The target is an AAA family ATPase from Chromobacterium vaccinii, possibly a single domain of it, with this sequence: MPVTQLHLVFGPQGACKSTHARKLAEAEQAVHLAIDDWMGQLFGPDLPQPLDFGGVMERVARCERRIWLTALAIVRGGGRGRVVQDLGFMKAAGRGRFLALADEHGLSAKWH

The starting design is an 82-residue minibinder with two main helices: SREEKRRLAQRAWKALMSDFYYYRDDLQDLADKIEEAKKTDPKEAKRLEKLYKKTSKKFEKTLKKHSAYFKKKNIPYGGNVQ

This is the structural model for those sequences.
């Protein structure tokens, strides 16, 4: 069976999703990339009080792009890396776009 | 204690991000439907544009409620308690 290079995890944020993603990464010997953590660590200190819609939207887009490019670097680096992308809630259309993007790059990807 | 505050900040951050993704997904779905409706049904496109504006306002209000909670509890965004 082909080896899955990119594991995509979606769903409501909470302890169960995070635990599932972490266990999956351990089992697959994969690098865990969690967008919540990136958003919090990179931008939490800089976010305005009160939050603004556009500012959060822009920063999420930056994190999603950086996580994607980091995942590509890992899975293509000498052909040996695997990734679990721990993403937010995403409907079927968005999930399909991610799979199409992975296909364009020749990657084996699976949603969980 | 500091650990209790850290746990509260992390929980609040995850709740905020959960609501964010929920609304972002709804708004993206509406945007796609609006673009499709513009091709064949201008009245439906206008109805959906009104709904998009209403949903955007609700999203903005929800983020402001989360912001107020962080301020009230004196916790940092992102779960970043020193």
């Amino acid at each position: 069976m082909p080896v899955t290079q990119l594991h995509l995890v979606f769903g409501p944020q909470g302890a169960c999703k995070s635990t599932h993603a972490r266990k999956l990464a351990e089992a697959e010997q994969a690098v865990h990339l969690a967008i919540d953590d990136w958003m919090g660590q990179l931008f939490g200190p800089d976010l305005p009080q009160p939050l603004d819609f556009g500012g959060v939207m822009e920063r999420v887009a930056r994190c999603e792009r950086r996580i994607w490019l980091t995942a590509l670097a890992i899975v293509r680096g000498g052909g040996r890396g695997r990734v679990v992308q721990d993403l937010g809630f995403m409907k079927a259309a968005g999930r399909g776009r991610f799979l199409a993007l992975a296909d364009e790059h020749g990657l084996s990807a699976k949603w969980h | 204690s500091r650990e209790e505050k850290r746990r509260l900040a992390q929980r609040a951050w995850k709740a905020l991000m959960s609501d964010f993704y929920y609304y972002r997904d709804d708004l993206q779905d509406l945007a796609d439907k609006i673009e499709e409706a513009k091709k064949t049904d201008p009245k439906e496109a206008k109805r959906l544009e009104k709904l998009y504006k209403k949903t955007s306002k609700k999203f903005e209000k929800t983020l402001k409620k989360h912001s107020a909670y962080f301020k009230k509890k004196n916790i940092p965004y992102g779960g970043n308690v020193q």

The target's site spans helices and loops. It offers hydrophobic side chains, including I35, M39, L47, L51, F53, V56, M57, V60 and F89, alongside the charged D36, E64, K91 and R97.

Every structure and outcome here is computed, not measured. Each variant carries edits to the binder and is compared with the baseline, the best design so far.

Q: Does L16R with M17L make this a better binder?

A: No, it is predicted to be far worse, and the baseline stays. On the binder's first helix, L16 rests against target L51, and M17 against target D36 and M39. The variant cannot be placed reliably, so its contacts are unknown. Putting a charge beside a hydrophobic leucine is a plausible cost, but the edits are not tested separately.

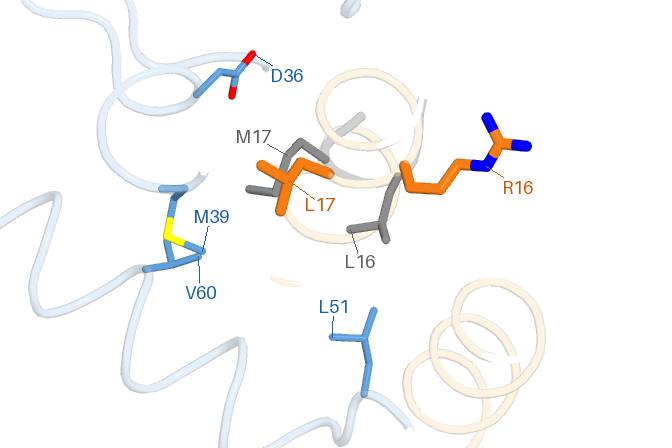
L16R and M17L near target D36, M39, L51 and V60, with old side chains gray, new ones orange and target residues blue. Each close-up shows one of several predicted models, with close polar atoms joined by dashes; a bond that most other predictions lack is treated as absent in the text.

Q: Would Y21H help or hurt the interaction?

A: It is predicted to help, and Y21H enters the baseline. On the first helix, histidine keeps tyrosine's contacts with target I35 and G88 and adds a hydrogen bond to target D36, which loses its salt bridge to binder K14. A compact polar ring may fit this partly greasy, partly acidic spot more comfortably.

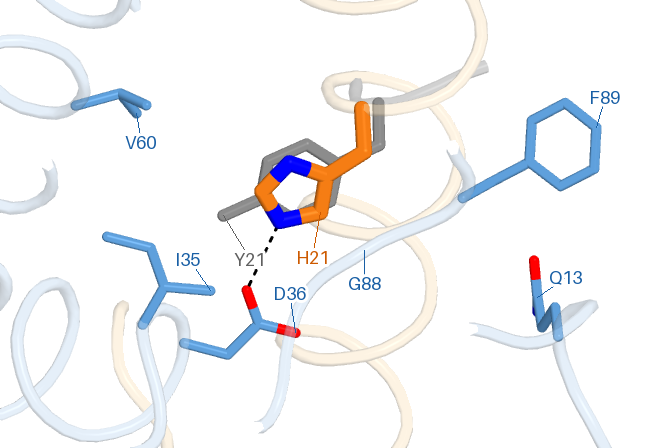
Y21H among target Q13, I35, D36, V60, G88 and F89.

Q: True or false: D26N strengthens binding.

A: False; predicted binding is essentially unchanged, and the edit is not kept. This first-helix residue trades its salt bridge with target K91 for a hydrogen bond. Binder D29 gains a salt bridge to the same lysine, which may compensate.

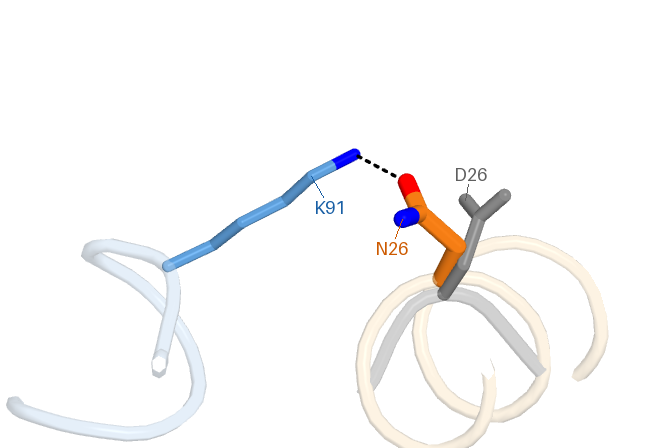
D26N beside target K91.

Q: Is the variant with W13Y, D32Q and F70H worse at binding than the baseline?

A: Yes, it is modelled as worse and is dropped. Tyrosine at binder position 13 hydrogen-bonds to the backbone of target D36 and G40 but lacks tryptophan's contacts with target M39 and L47. D32Q reduces a salt bridge with target R97 to a hydrogen bond, and F70H removes a faint contact with target Q49. Binder M17 also leaves target M39, so reduced hydrophobic coverage may contribute.

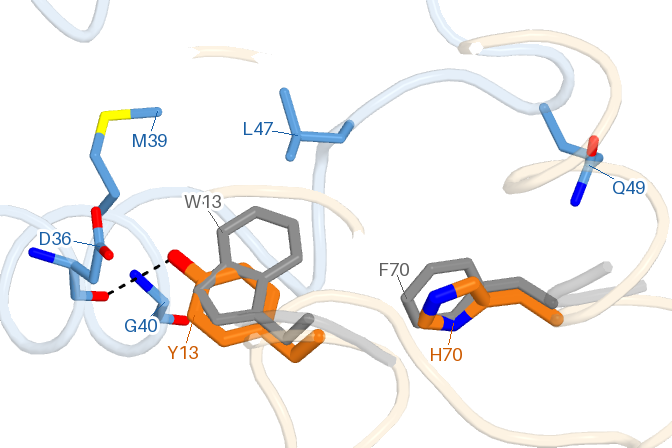
W13Y and F70H with target D36, M39, G40, L47 and Q49.

Q: What happens to affinity when F20V, D25S and K71A are introduced?

A: Predicted affinity rises, and all three join the baseline. On the first helix, valine keeps phenylalanine's contact with target V56 but gives up target M57 and V60. Serine preserves the hydrogen bond to target K91's backbone and lies against target F89 instead of M90 and K91. On the second helix, K71A nearly removes a contact with target Q49.

Meanwhile, binder H21, R24 and L63 gain contacts with target F89, V60 and V56, respectively. Smaller side chains may let their neighbors settle closer, though no single edit can take the credit.

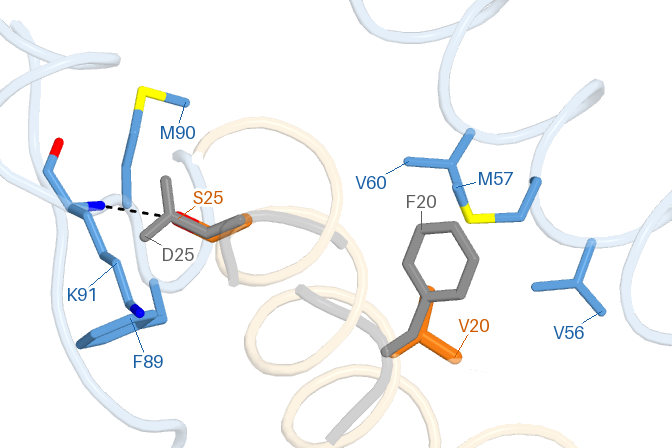
F20V and D25S with target V56, M57, V60, F89, M90 and K91.

Q: Do R24Y, E60W and L63R make this a better binder?

A: No, the prediction is far worse, and none is kept. In the baseline, binder R24 forms a salt bridge with target E64 and lies along target M57 and V60. On the second helix, E60 meets target F53, while L63 nestles among target L51, F53 and V56. No dependable complex emerges for the variant, but losing a salt bridge and putting a charge in a hydrophobic cluster could both be costly.

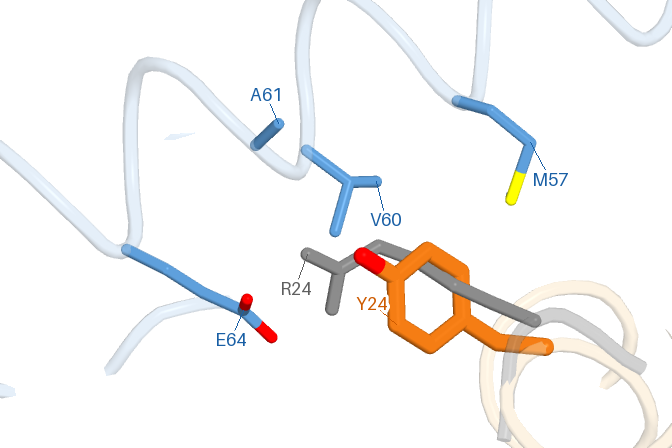
R24Y with target M57, V60, A61 and E64.

Q: Would K14R, H21Y and S56N together help or hurt?

A: They are expected to hurt, so the baseline stands. Binder position 14 exchanges contact with target Q13 for a potentially repulsive place near target R22. Tyrosine at 21 still hydrogen-bonds to target D36 and reaches target Q13 and V60, but loses target F89. Binder position 56 touches target F53 either way. The result fits the earlier preference for histidine and suggests that the hydrogen bond is not the whole story.

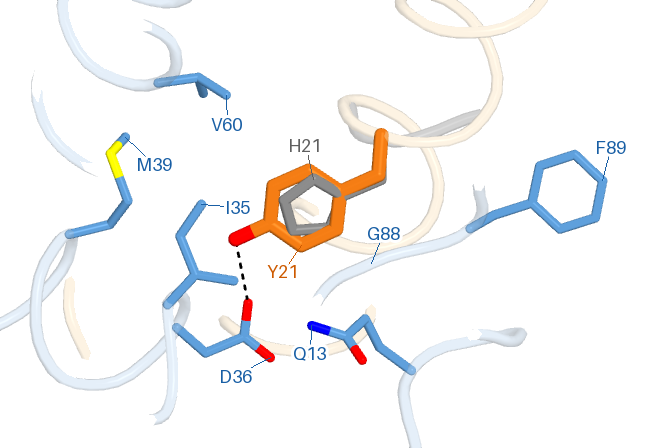
H21Y among target Q13, I35, D36, V60, G88 and F89.

Q: True or false: Q28M strengthens binding.

A: False; computed binding is about the same, and the baseline stays. Both glutamine and methionine at this first-helix position only graze target R97, so there is probably little to gain or lose.

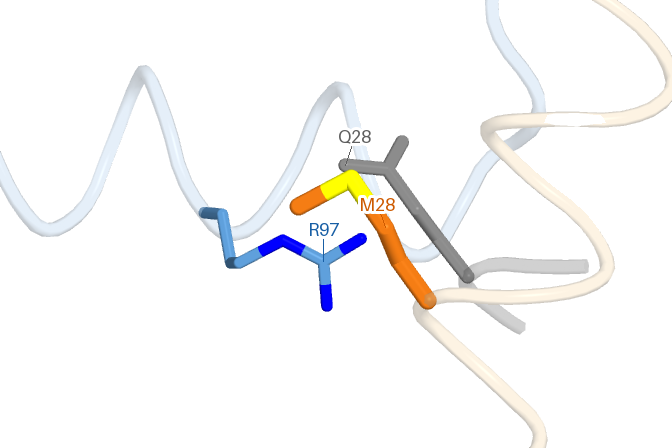
Q28M beside target R97.

Q: Is the variant with S18L, H21Y and Y77W worse at binding than the baseline?

A: Yes, it is predicted to be worse and is set aside. S18L gives up a hydrogen bond to target Q13's backbone for contact with target P12. Tyrosine at 21 retains histidine's partners and adds target V60. In the binder's loop, Y77W replaces a hydrogen bond to target Q49 with bonds to the backbone of target L47 and P48. Binder S25 loses target F89, but the contacts do not clearly explain the decline.

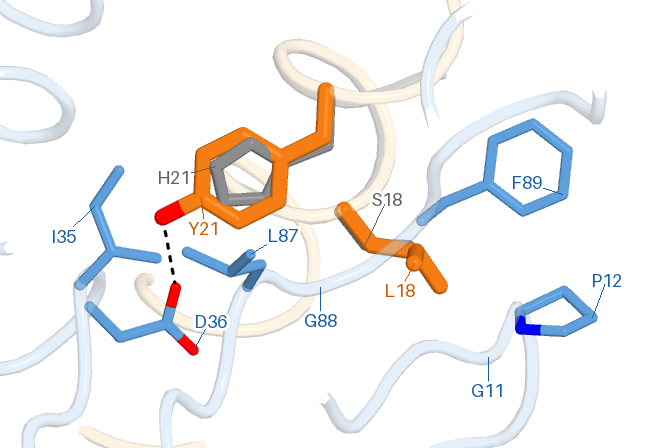
S18L and H21Y with target P12, I35, D36, G88 and F89.

Q: What happens to affinity with R24L, E60K and Y77T?

A: Predicted affinity falls sharply, and the edits are discarded. The variant's placement is too uncertain to read contacts from. Leucine cannot replace binder R24's salt bridge to target E64, and E60K reverses a charge beside target F53. Threonine is probably too short to cover target G44, L47 and L51 as binder Y77 does. Any of these could contribute.

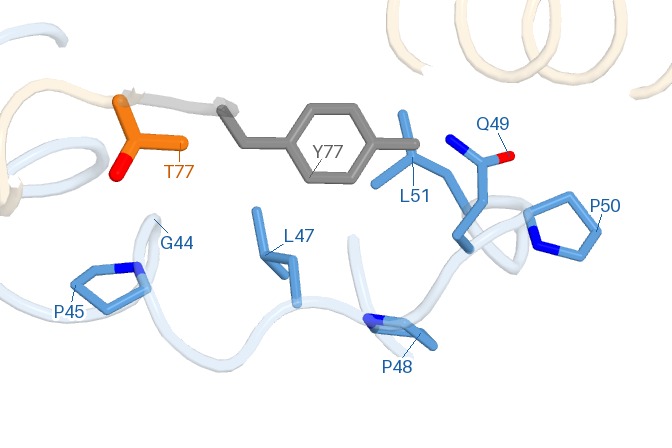
Y77T, with the variant laid onto the earlier design's pose, near target G44, L47, Q49 and L51.

Q: Does K14N make this a better binder?

A: No, it is modelled as no different and is not adopted. This first-helix lysine rests against target Q13, which asparagine hardly reaches. That contact appears to contribute little.

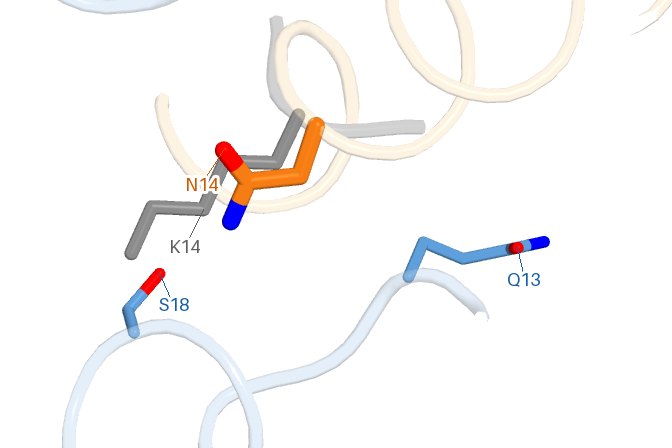
K14N near target Q13 and S18.

Q: Would S67H help or hurt the interaction?

A: It is predicted to hurt, so serine stays. From the second helix, S67 touches target P50, hydrogen-bonds to target L51's backbone and uses its own backbone to bond to target Q49. Histidine touches target Q49 and P50 without those bonds, and binder Y77 also loses its bond to target Q49. A small hydroxyl side chain seems to suit this close approach to the target's loop.

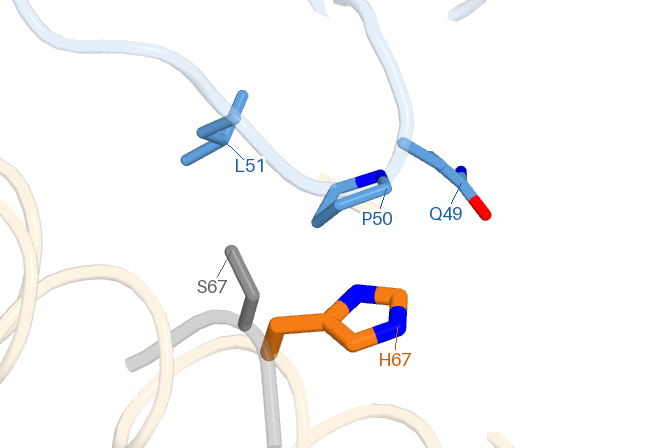
S67H beside target Q49, P50 and L51.

Q: True or false: L16P with V20I strengthens binding.

A: False; predicted binding gets much weaker, and neither edit is kept. Isoleucine meets target V56 as valine does, but proline nearly loses leucine's contact with target L51. Hydrogen bonds from binder W13 to target D36 and from binder S67 to target Q49 also disappear. Proline lacks the backbone NH that a helix needs, so distortion of the first helix is a likely, though unisolated, cause.

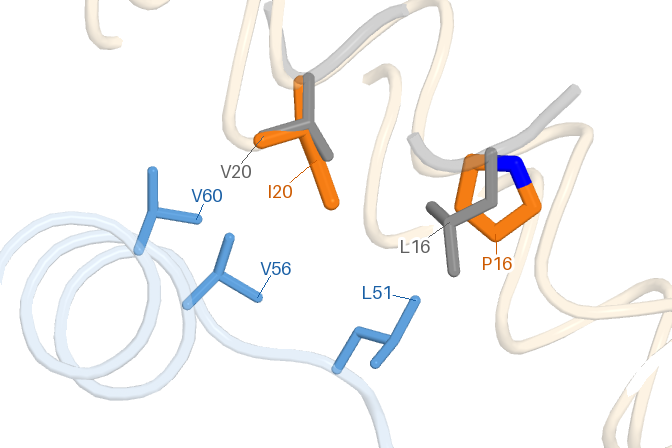
L16P and V20I with target L51, V56 and V60.

Q: Is the variant with D26N and F59A worse at binding than the baseline?

A: No, it is predicted to be better, and both edits carry forward. D26N again swaps a salt bridge for a hydrogen bond to target K91, while binder D29 takes up the charge pairing. On the second helix, F59A keeps contact with target F53 but releases target M57, and binder Y23 now reaches target F53. Since D26N alone is neutral on an earlier baseline, the room made by alanine may be what matters, although the edits could act together.

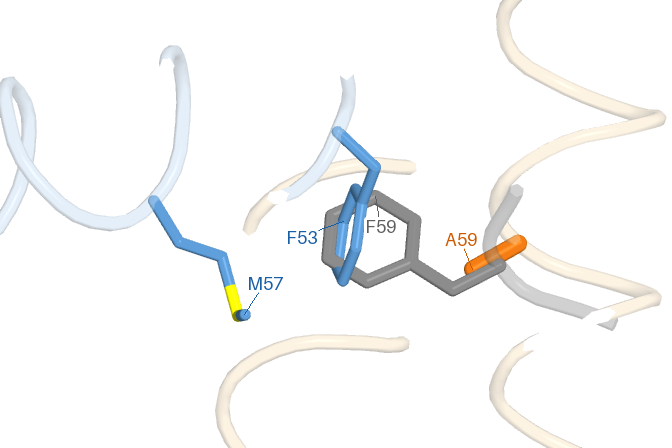
F59A beside target F53 and M57.

Q: What happens to affinity when V20W and S67F are introduced?

A: Computed affinity falls steeply, and the baseline holds. Tryptophan extends beyond target V56 to target M39 and V60. Phenylalanine touches target L47 and L51 but forfeits serine's hydrogen bonds to that loop. Binder L16 and Y77 both lose target L51, suggesting that the added bulk displaces useful neighbors.

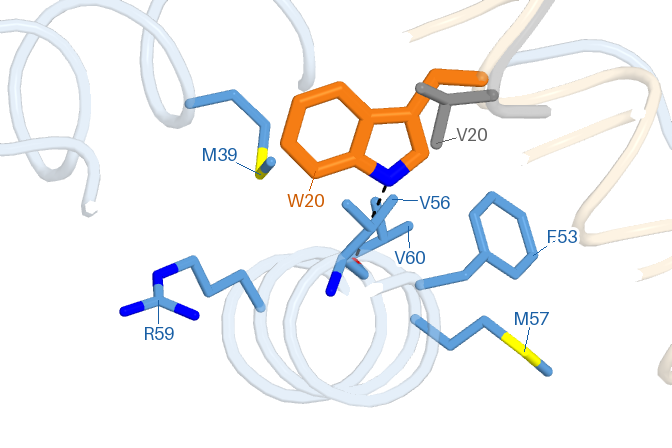
V20W among target M39, F53, V56, M57 and V60.

Q: Do H21Y, S25D and A59F make this a better binder?

A: No, the prediction is worse, and these returns to starting residues are dropped. Tyrosine gains target Q13 but loses target F89, aspartate adds contacts with target M90 and K91, and phenylalanine regains target M57. Elsewhere, binder W13 loses its hydrogen bond to target D36, binder M17 leaves that same residue, and binder Y23 leaves target F53. The larger side chains may gain local contacts at the expense of overall fit.

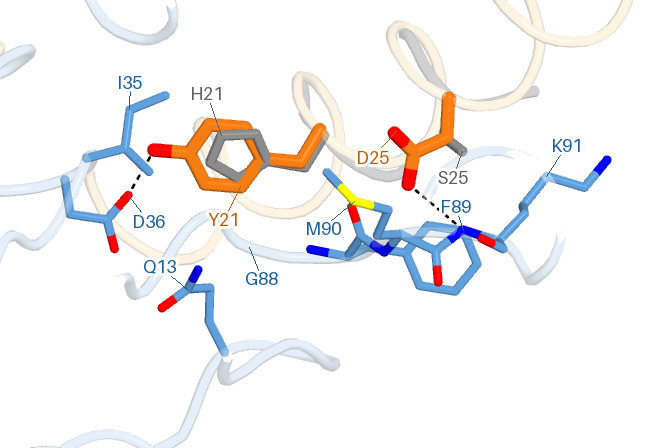
H21Y and S25D with target Q13, I35, D36, G88, F89, M90 and K91.

Q: Would H21G with Y23I help or hurt?

A: The pair is expected to hurt and is not kept. Glycine loses histidine's contacts with target I35 and G88 and its hydrogen bond to target D36, and only brushes target F89. Isoleucine at binder position 23 retains target F53 and adds target M57, while binder D29 loses its salt bridge to target K91. Glycine may both leave a gap and loosen the first helix, though its effect is not isolated.

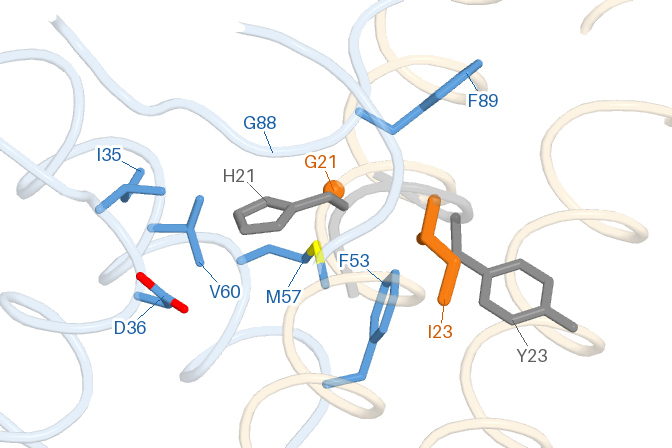
H21G and Y23I with target I35, D36, F53, M57, G88 and F89.

The best design overall carries F20V, Y21H, D25S, D26N, F59A and K71A. It is predicted to bind far better than the start, with a confidently modelled interface. Its sequence is: SREEKRRLAQRAWKALMSDVHYYRSNLQDLADKIEEAKKTDPKEAKRLEKLYKKTSKKAEKTLKKHSAYFAKKNIPYGGNVQ

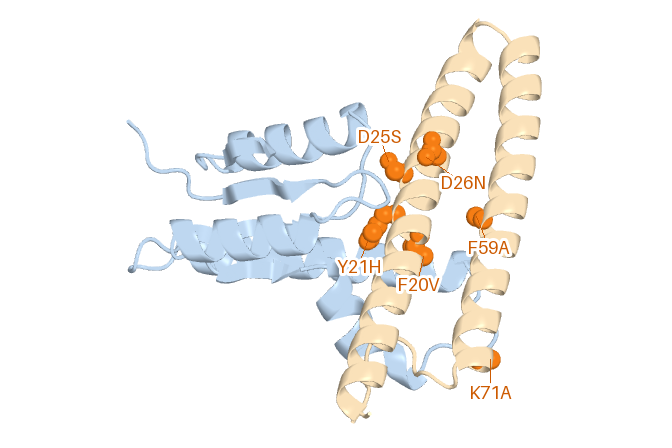
The final complex, with the target pale blue, the binder pale orange and side chains that differ from the start as orange spheres.

For this target, the predictions favor hydrophobic coverage held in place by well-positioned polar groups. On the binder's first helix, W13, L16 and M17 cover target M39, L47 and L51. Histidine is the preferred residue among those tried at 21, meeting target I35, D36 and F89, and binder R24, D29 and D32 pair with target E64, K91 and R97, respectively. Further along the binder, L63 supplies a hydrophobic side chain for target L51, F53 and V56, while the small S67 and aromatic Y77 hydrogen-bond to the target's loop. Single edits support the choices at 21 and 67; the rest are inferred from contacts and combined edits.

The predictions also favor small residues at binder positions 20, 25 and 59, apparently because they leave room for neighbors, and are indifferent to the single edits tried at 14, 26 and 28. They disfavor variants that put a charge at 16 or 63, proline or glycine in the first helix, or bulk at 67, as well as those that give up W13, R24 or Y77. A side chain that touches more of the target does not necessarily improve predicted binding, especially when its neighbors lose their hold.